# Designing a minibinder against a glutaredoxin domain

The target is a glutaredoxin domain-containing protein from Pseudomonadota.

Target sequence: MQVIIYGRDHCASCDKTKLLCQMKSITFQYHNVGTDISVDELRSKVGQRTTSLPQIFLAEGDTIRYVGGYDELRSALQRMH

Starting binder sequence: NNDLFAGAETPADRALKRIMRRMIRLFQNGEVTLRTYRRYAREVLRFVRRNYGSLSRRMRDLAANMFDVFRETFLDFLAQQQ

Predicted structure:
């Protein structure tokens, strides 16, 4: 399992997401919006015109699914263990 | 940019980073108890109080955010022991 995070600097929930993954020993990728991926590319992945940050996906085997933000990730991880 | 502590520049910033990394390791190793959680939470709070003016804005904000996640994660850990 791997967490994929789209975020930015100066973002409290982005920091919390990285920390949560570290504390649970979960591998993650972090992509800066505006440098590593454009806002338009992110909107295509999420399917929304206005995108808050962070936007989080879970990669499990060959599937990638949309989770949402920090609270949604925390809930999803708690359900798994 | 996976480095949560990027931009820790002052000696106080680097010292706080070390304390926070130790607490992260406790969660990673499954070594969190009520006593160890309380000890490290107090250590972070005391360090921030004593060094507030020497800490960067980034590290002060990060400590607050980290404390929230620590609390939430510890409460989840306790609930799962049922």
């Amino acid at each position: 399992m791997q967490v994929i995070i789209y975020g930015r600097d100066h973002c409290a929930s982005c920091d919390k997401t990285k920390l949560l993954c570290q504390m649970k020993s979960i591998t993650f990728q972090y992509h800066n919006v505006g440098t590593d991926i454009s806002v338009d590319e992110l909107r295509s992945k999420v399917g929304q015109r206005t995108t808050s940050l962070p936007q989080i996906f879970l990669a499990e085997g060959d599937t990638i699914r949309y989770v949402g933000g920090y609270d949604e990730l925390r809930s999803a991880l708690q359900r798994m263990h | 940019n996976n480095d949560l502590f990027a931009g820790a520049e002052t000696p106080a910033d680097r010292a706080l980073k070390r304390i926070m990394r130790r607490m992260i390791r406790l969660f990673q190793n499954g070594e969190v108890t009520l006593r160890t959680y309380r000890r490290y939470a107090r250590e972070v709070l005391r360090f921030v109080r004593r060094n507030y003016g020497s800490l960067s804005r980034r590290m002060r904000d990060l400590a607050a955010n980290m404390f929230d996640v620590f609390r939430e994660t510890f409460l989840d850990f306790l609930a799962q022991q049922q």

Every structure and outcome here was computed, and none rests on a binding measurement.

## Around the target's Leu19 and Met23

The first variant was I24G. Ile24, in the binder's first helix, had rested against the target's Leu19, Gln22 and Met23. Predicted binding was weaker. Glycine only grazed the target, and binder Gln28 lost its hydrogen bond to the backbone of target Gln22. Removing the side chain probably uncovered hydrophobic surface and may have loosened the helix.

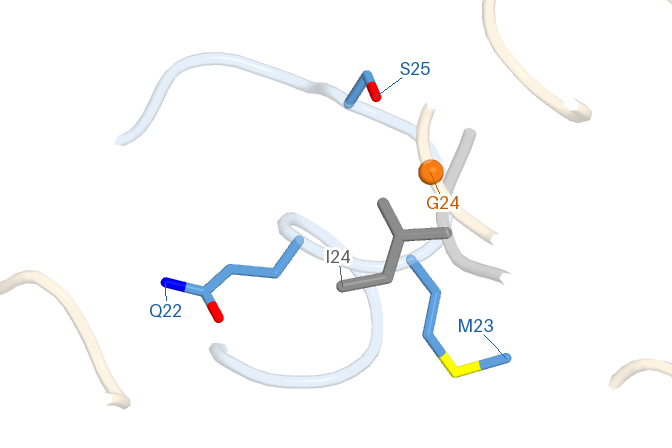
I24G by target Gln22, Met23 and Ser25, with the old binder superimposed on the new pose (old side chain gray, new orange, target residues blue). The close-ups each come from a single predicted structure, whose polar contacts are dashed; the description keeps to bonds found in a majority of the models.

V69I enlarged a residue in the binder's third helix that lay against target Lys16, Leu19 and Leu20. This variant was predicted to bind worse. Isoleucine kept those neighbors and reached target Tyr70, but binder Asn65 and Gln80 lost packing. The extra bulk may have propped the helix away from the target.

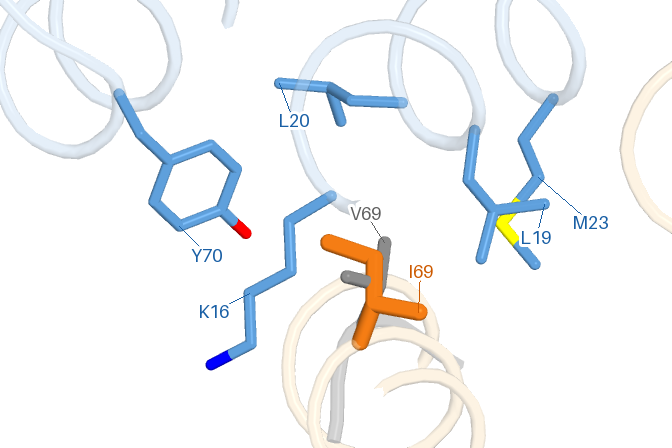
V69I with target Lys16, Leu19, Leu20, Met23 and Tyr70.

## Along the third helix and its neighbors

E72N replaced a third-helix glutamate that hydrogen-bonded to target Tyr70 and formed a salt bridge with target Arg74. Predicted binding was about the same, and the starting design was retained. Asparagine kept only the packing against Arg74, so those polar interactions apparently contributed little, as is common where water competes for them.

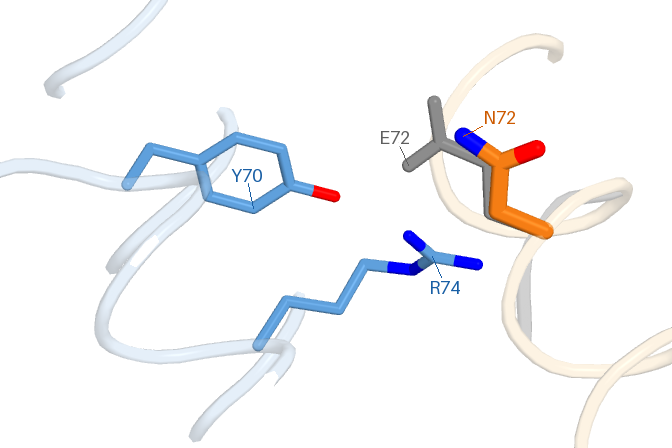
E72N with target Tyr70 and Arg74.

V69A shortened the binder's valine beside target Lys16, Leu19 and Leu20. Predicted binding was stronger, and this became the best design so far. Alanine still touched Lys16 and Leu19, while new hydrogen bonds joined binder Asn65 to target Asp15 and the backbones of binder Gln28 and target Met23. Together with V69I, this suggested that a small side chain lets the helix seat better.

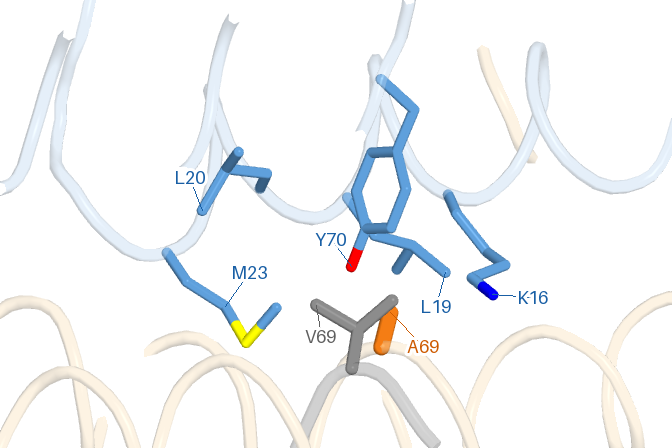
V69A with target Lys16, Leu19, Leu20, Met23 and Tyr70.

N1Q+Q28Y+E72Y altered three polar binder residues. The backbone of N-terminal Asn1 had hydrogen-bonded to target Lys18, Gln28 to the target backbone at Gln22 and Met23, and Glu72 had engaged target Lys16, Tyr70 and Arg74. The variant was expected to be a much weaker binder. Gln1 made little contact, Tyr28 shifted to target Ser25, and Tyr72 merely leaned on Arg74. The lost backbone bonds were one plausible cause, although no replacement could be singled out.

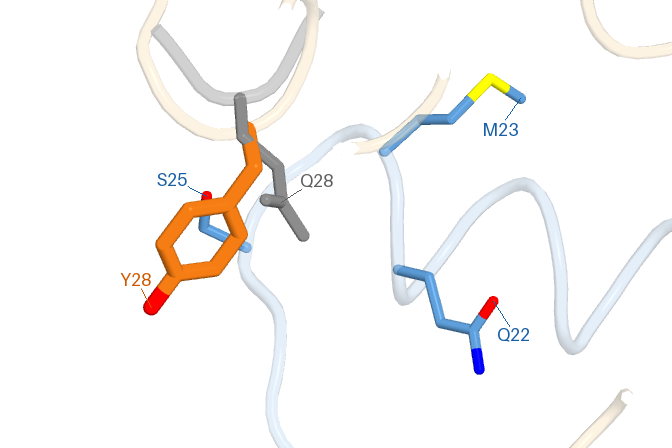
Q28Y with target Gln22, Met23 and Ser25.

L62V+A69K+E72N fell entirely within the third helix. Binder Leu62 had touched target Asp15, Ala69 had touched target Lys16 and Leu19, and Glu72 had bridged to Lys16. Predicted binding was far weaker. No reliable bound arrangement emerged, so new contacts could not be read. Lys69 was a reasonable suspect, bringing bulk and positive charge to a tight site beside a target lysine.

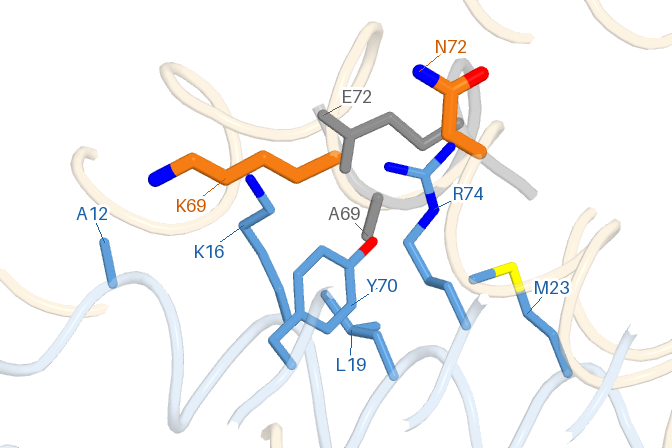
A69K and E72N, superimposed on the earlier design's pose, near target Lys16, Leu19, Tyr70 and Arg74.

## Near the target's Asp15 and the binder's N-terminal loop

N65A removed a binder amide that sat against target Ala12 and hydrogen-bonded to target Asp15. Predicted binding hardly changed, and the replacement was not kept. Alanine only brushed the surface, which suggested that the hydrogen bond was dispensable.

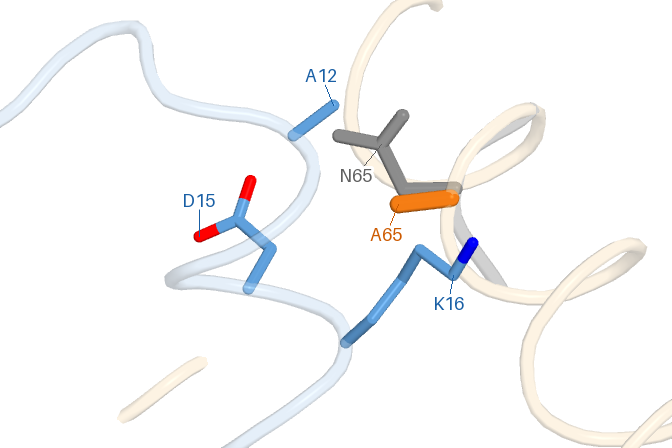
N65A with target Ala12, Asp15 and Lys16.

In F27W+R58Q+L62Q, the binder residues replaced were first-helix Phe27, which lay on target Met23, and third-helix Arg58 and Leu62, which respectively paired with and packed against target Asp15. The variant was predicted to bind worse. Tryptophan still met Met23, but Gln58 had no lasting contact, Gln62 scarcely reached Asp15, and binder Gln28 came away from Met23. Either the lost grip on Asp15 or the larger ring could have been responsible.

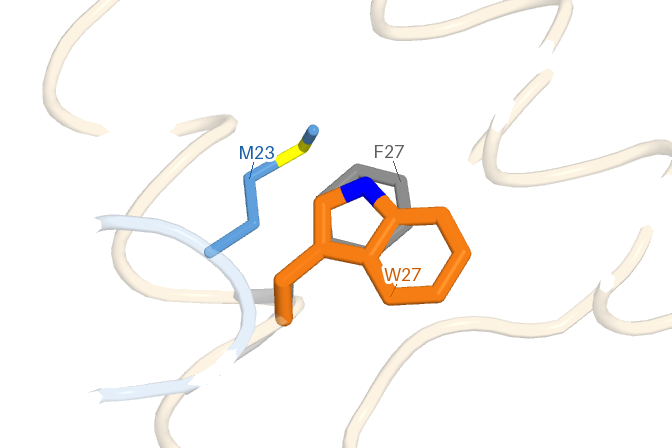
F27W with target Met23.

N1Q, on its own, lengthened the binder's terminal residue, whose backbone bonded to target Lys18. There was no appreciable change in predicted binding, and it was set aside. Glutamine preserved that bond and added one to target Asn32, probably worth little at a mobile chain end.

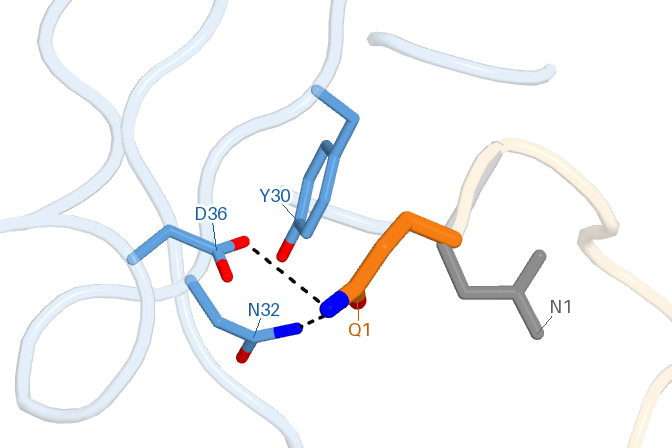
N1Q with target Tyr30, Asn32 and Asp36.

L4Y+F27H+F70L changed three hydrophobic binder residues. Leu4, in the N-terminal loop, had nestled against target Asp15, Lys18 and Leu19, while Phe27 and third-helix Phe70 both touched target Met23. Predicted binding was much weaker. Tyr4 lost Lys18, binder Asn2 lost its bond to the backbone of target Tyr30, and binder Arg58 came close to the like-charged Lys18. Tyrosine may have displaced the loop, while His27 and Leu70, though still touching Met23, may have covered it less well.

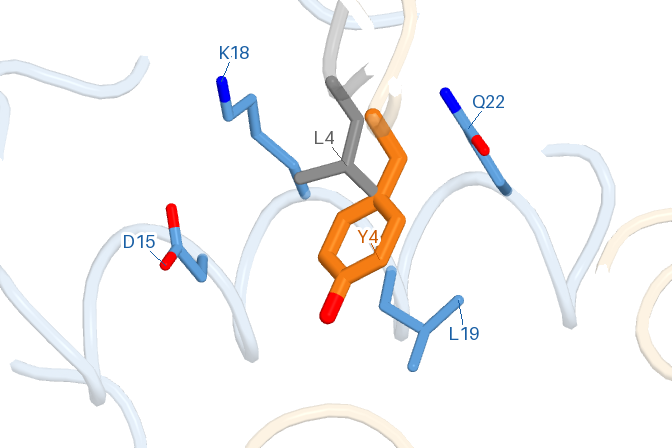
L4Y with target Asp15, Lys18, Leu19 and Gln22.

## The rim of the interface

N2L+D76R+Q80L affected both ends of the binder. Asn2 had hydrogen-bonded to the target's strand backbone at Phe28 and Tyr30. In the third helix, Asp76 had paired with target Arg74, and Gln80 had met target Gln78 and His81. This variant was predicted to bind far worse. Leu2 left the strand, Leu80 kept only packing on Gln78, and Arg76 stood beside Arg74. Lost hydrogen bonds and charge repulsion probably compounded each other.

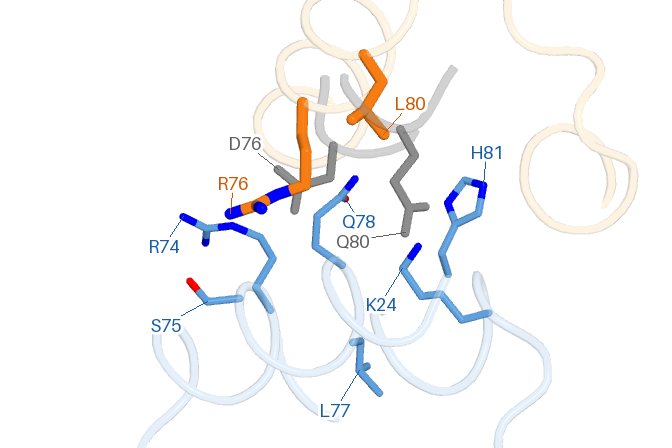
D76R and Q80L near target Arg74, Gln78 and His81.

N1I+N65Y+D76H replaced binder Asn1 at target Lys18, Asn65 at target Ala12 and Asp15, and Asp76 at target Arg74 and Gln78. A much weaker binder was expected. Ile1 moved onto target Phe28, Tyr65 packed without the hydrogen bond to Asp15, and His76 offered hydrogen bonds in place of the salt bridge. Since N65A had been tolerated, any harm at position 65 more likely came from bulk than from the missing bond.

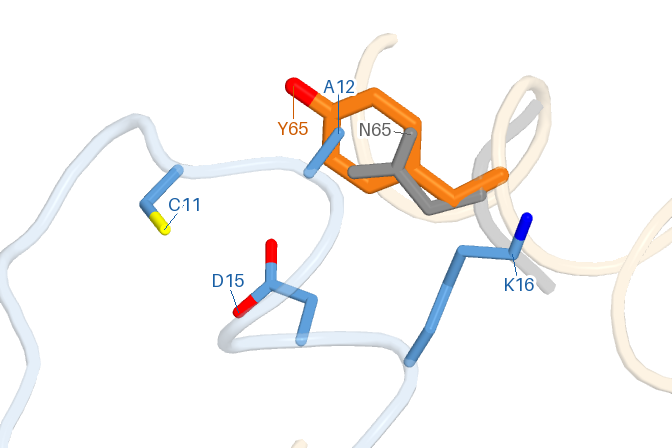
N65Y with target Cys11, Ala12, Asp15 and Lys16.

N1H+I24M+N65Y again replaced binder Asn1 and Asn65, beside target Lys18 and Asp15 respectively, along with Ile24, which touched target Gln22 and Met23. Predicted binding was far weaker. His1 had no persistent contact, Met24 and Tyr65 kept their predecessors' packing partners, and hydrogen bonds to the target backbone at Tyr30 and Met23 disappeared. Tyr65 was common to both heavy losses, which cast suspicion on it without isolating it.

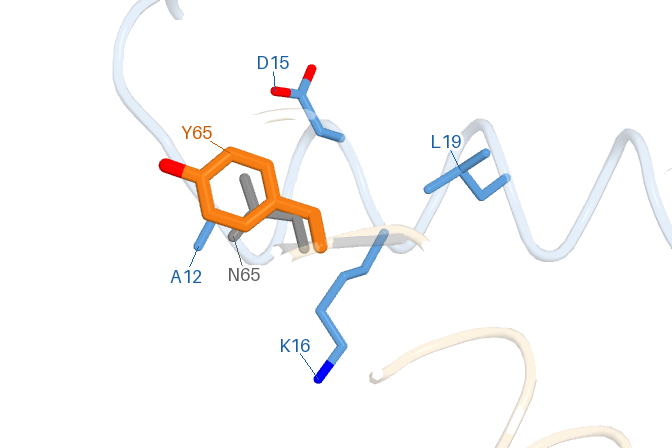
N65Y with target Ala12, Asp15, Lys16 and Leu19.

N1Q+Y52R+N65D combined replacements of binder Asn1, at target Lys18, and Asn65, at target Ala12 and Asp15, with one at second-helix Tyr52, which had no regular target contact. Predicted binding stayed about level, and nothing was carried forward. Gln1 kept the backbone bond, Arg52 stayed clear, and Asp65 packed beside Asp15 despite their like charges. Size thus seemed to matter more than charge at position 65.

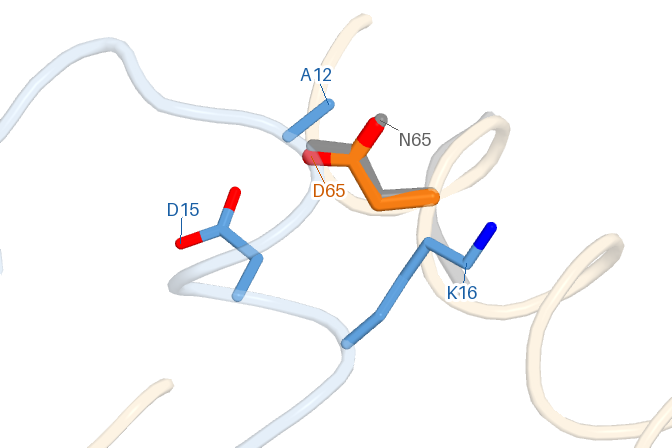
N65D with target Ala12, Asp15 and Lys16.

## The faces of the target's helices

L4I+D68E+E72D made three conservative replacements in the binder. Leu4 had touched target Asp15, Lys18 and Leu19. In the third helix, Asp68 had packed against target Lys16, while Glu72 formed a salt bridge with it and also contacted target Tyr70 and Arg74. The variant was predicted to bind better and became the best design so far. Ile4 kept the same neighbors, the longer Glu68 paired with Lys16, and the shorter Asp72 paired with Arg74 while still bonding to Tyr70. Giving each acid its own partner may have helped, though Ile4 could also have contributed.

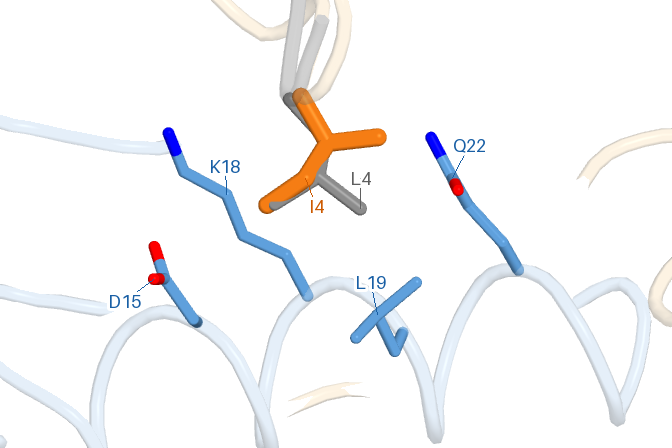
L4I with target Asp15, Lys18, Leu19 and Gln22.

F27L+Q28R+F67K replaced binder Phe27 and Gln28, both touching target Met23, and third-helix Phe67, which had no consistent target contact. Gln28 also bonded to the backbone of target Gln22. Predicted binding was essentially unchanged, so the variant was not adopted. Leu27 still met Met23, Lys67 stayed off the target, and Arg28 kept the Gln22 bond while adding bonds to target Met23 and Ser25. Gains there may have been offset by losing the aromatic rings.

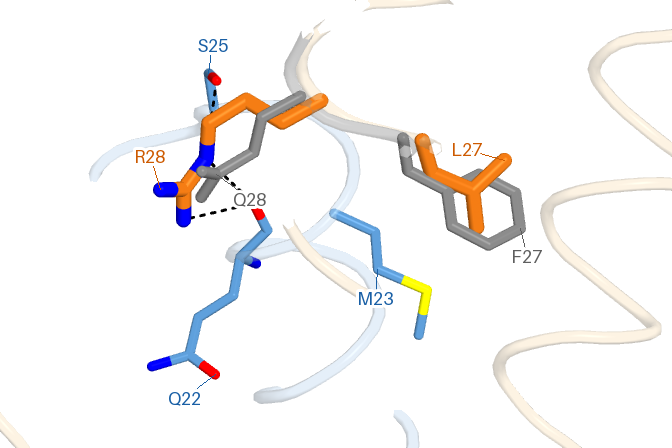
Q28R and F27L with target Gln22, Met23 and Ser25.

Q28R+Y37A+Y40A replaced binder Gln28, at target Gln22 and Met23, and two second-helix tyrosines that lacked stable target contacts. This variant was expected to be a stronger binder and was kept. Arg28 held the Gln22 backbone and lay against target Ser25, and binder Met66 gained contact with Met23. The alanines stayed off the target but might have adjusted the binder's own packing. Arg28 had also appeared in the preceding neutral variant, so the contacts did not settle the cause.

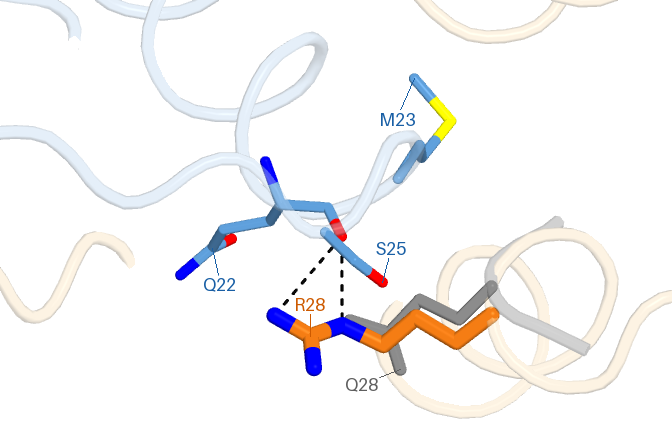
Q28R with target Gln22, Met23 and Ser25.

## What the target wants from a binder

The best design overall carried L4I+Q28R+Y37A+Y40A+D68E+V69A+E72D. It was predicted to bind far better than the starting design, with a confidently modelled interface.

Final binder sequence: NNDIFAGAETPADRALKRIMRRMIRLFRNGEVTLRTARRAAREVLRFVRRNYGSLSRRMRDLAANMFEAFRDTFLDFLAQQQ

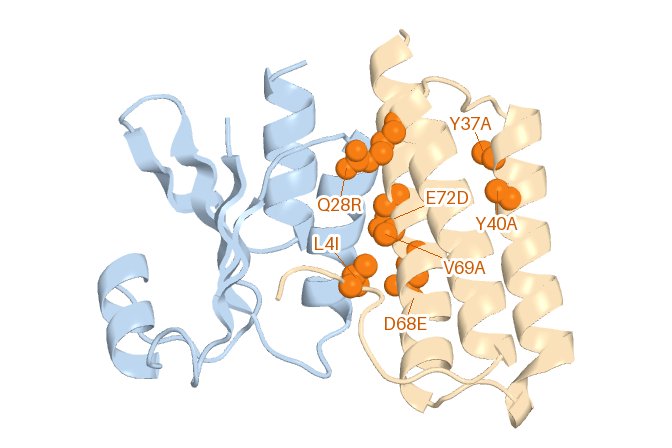
The final complex, with the target pale blue, the binder pale orange and side chains that differ from the start as orange spheres.

The predictions favored hydrophobic cover over target Leu19 and Met23, supplied by binder Ile4, Ile24, Phe27, Met66 and Phe70. The clearest single-replacement evidence was for keeping a substantial side chain at binder position 24 and a small one at 69, where alanine outperformed valine and isoleucine fell behind.

Around this center, the favored designs matched the target's charges: binder Arg58 faced target Asp15, Glu68 faced target Lys16, and Asp72 and Asp76 faced target Arg74, although the charge at 72 was dispensable in the starting design. They also kept hydrogen-bond donors at binder positions 2 and 28, directed at the backbone of target Phe28 and Gln22. Binder position 1 tolerated glutamine, and position 65 tolerated alanine or aspartate.

The predictions argued against glycine at binder position 24 and added bulk at 69. More tentatively, because the evidence came from combined replacements, they disfavored tyrosine at 4, 28 or 65, leucine at 2, and a positive charge facing the target's Lys16 or Arg74.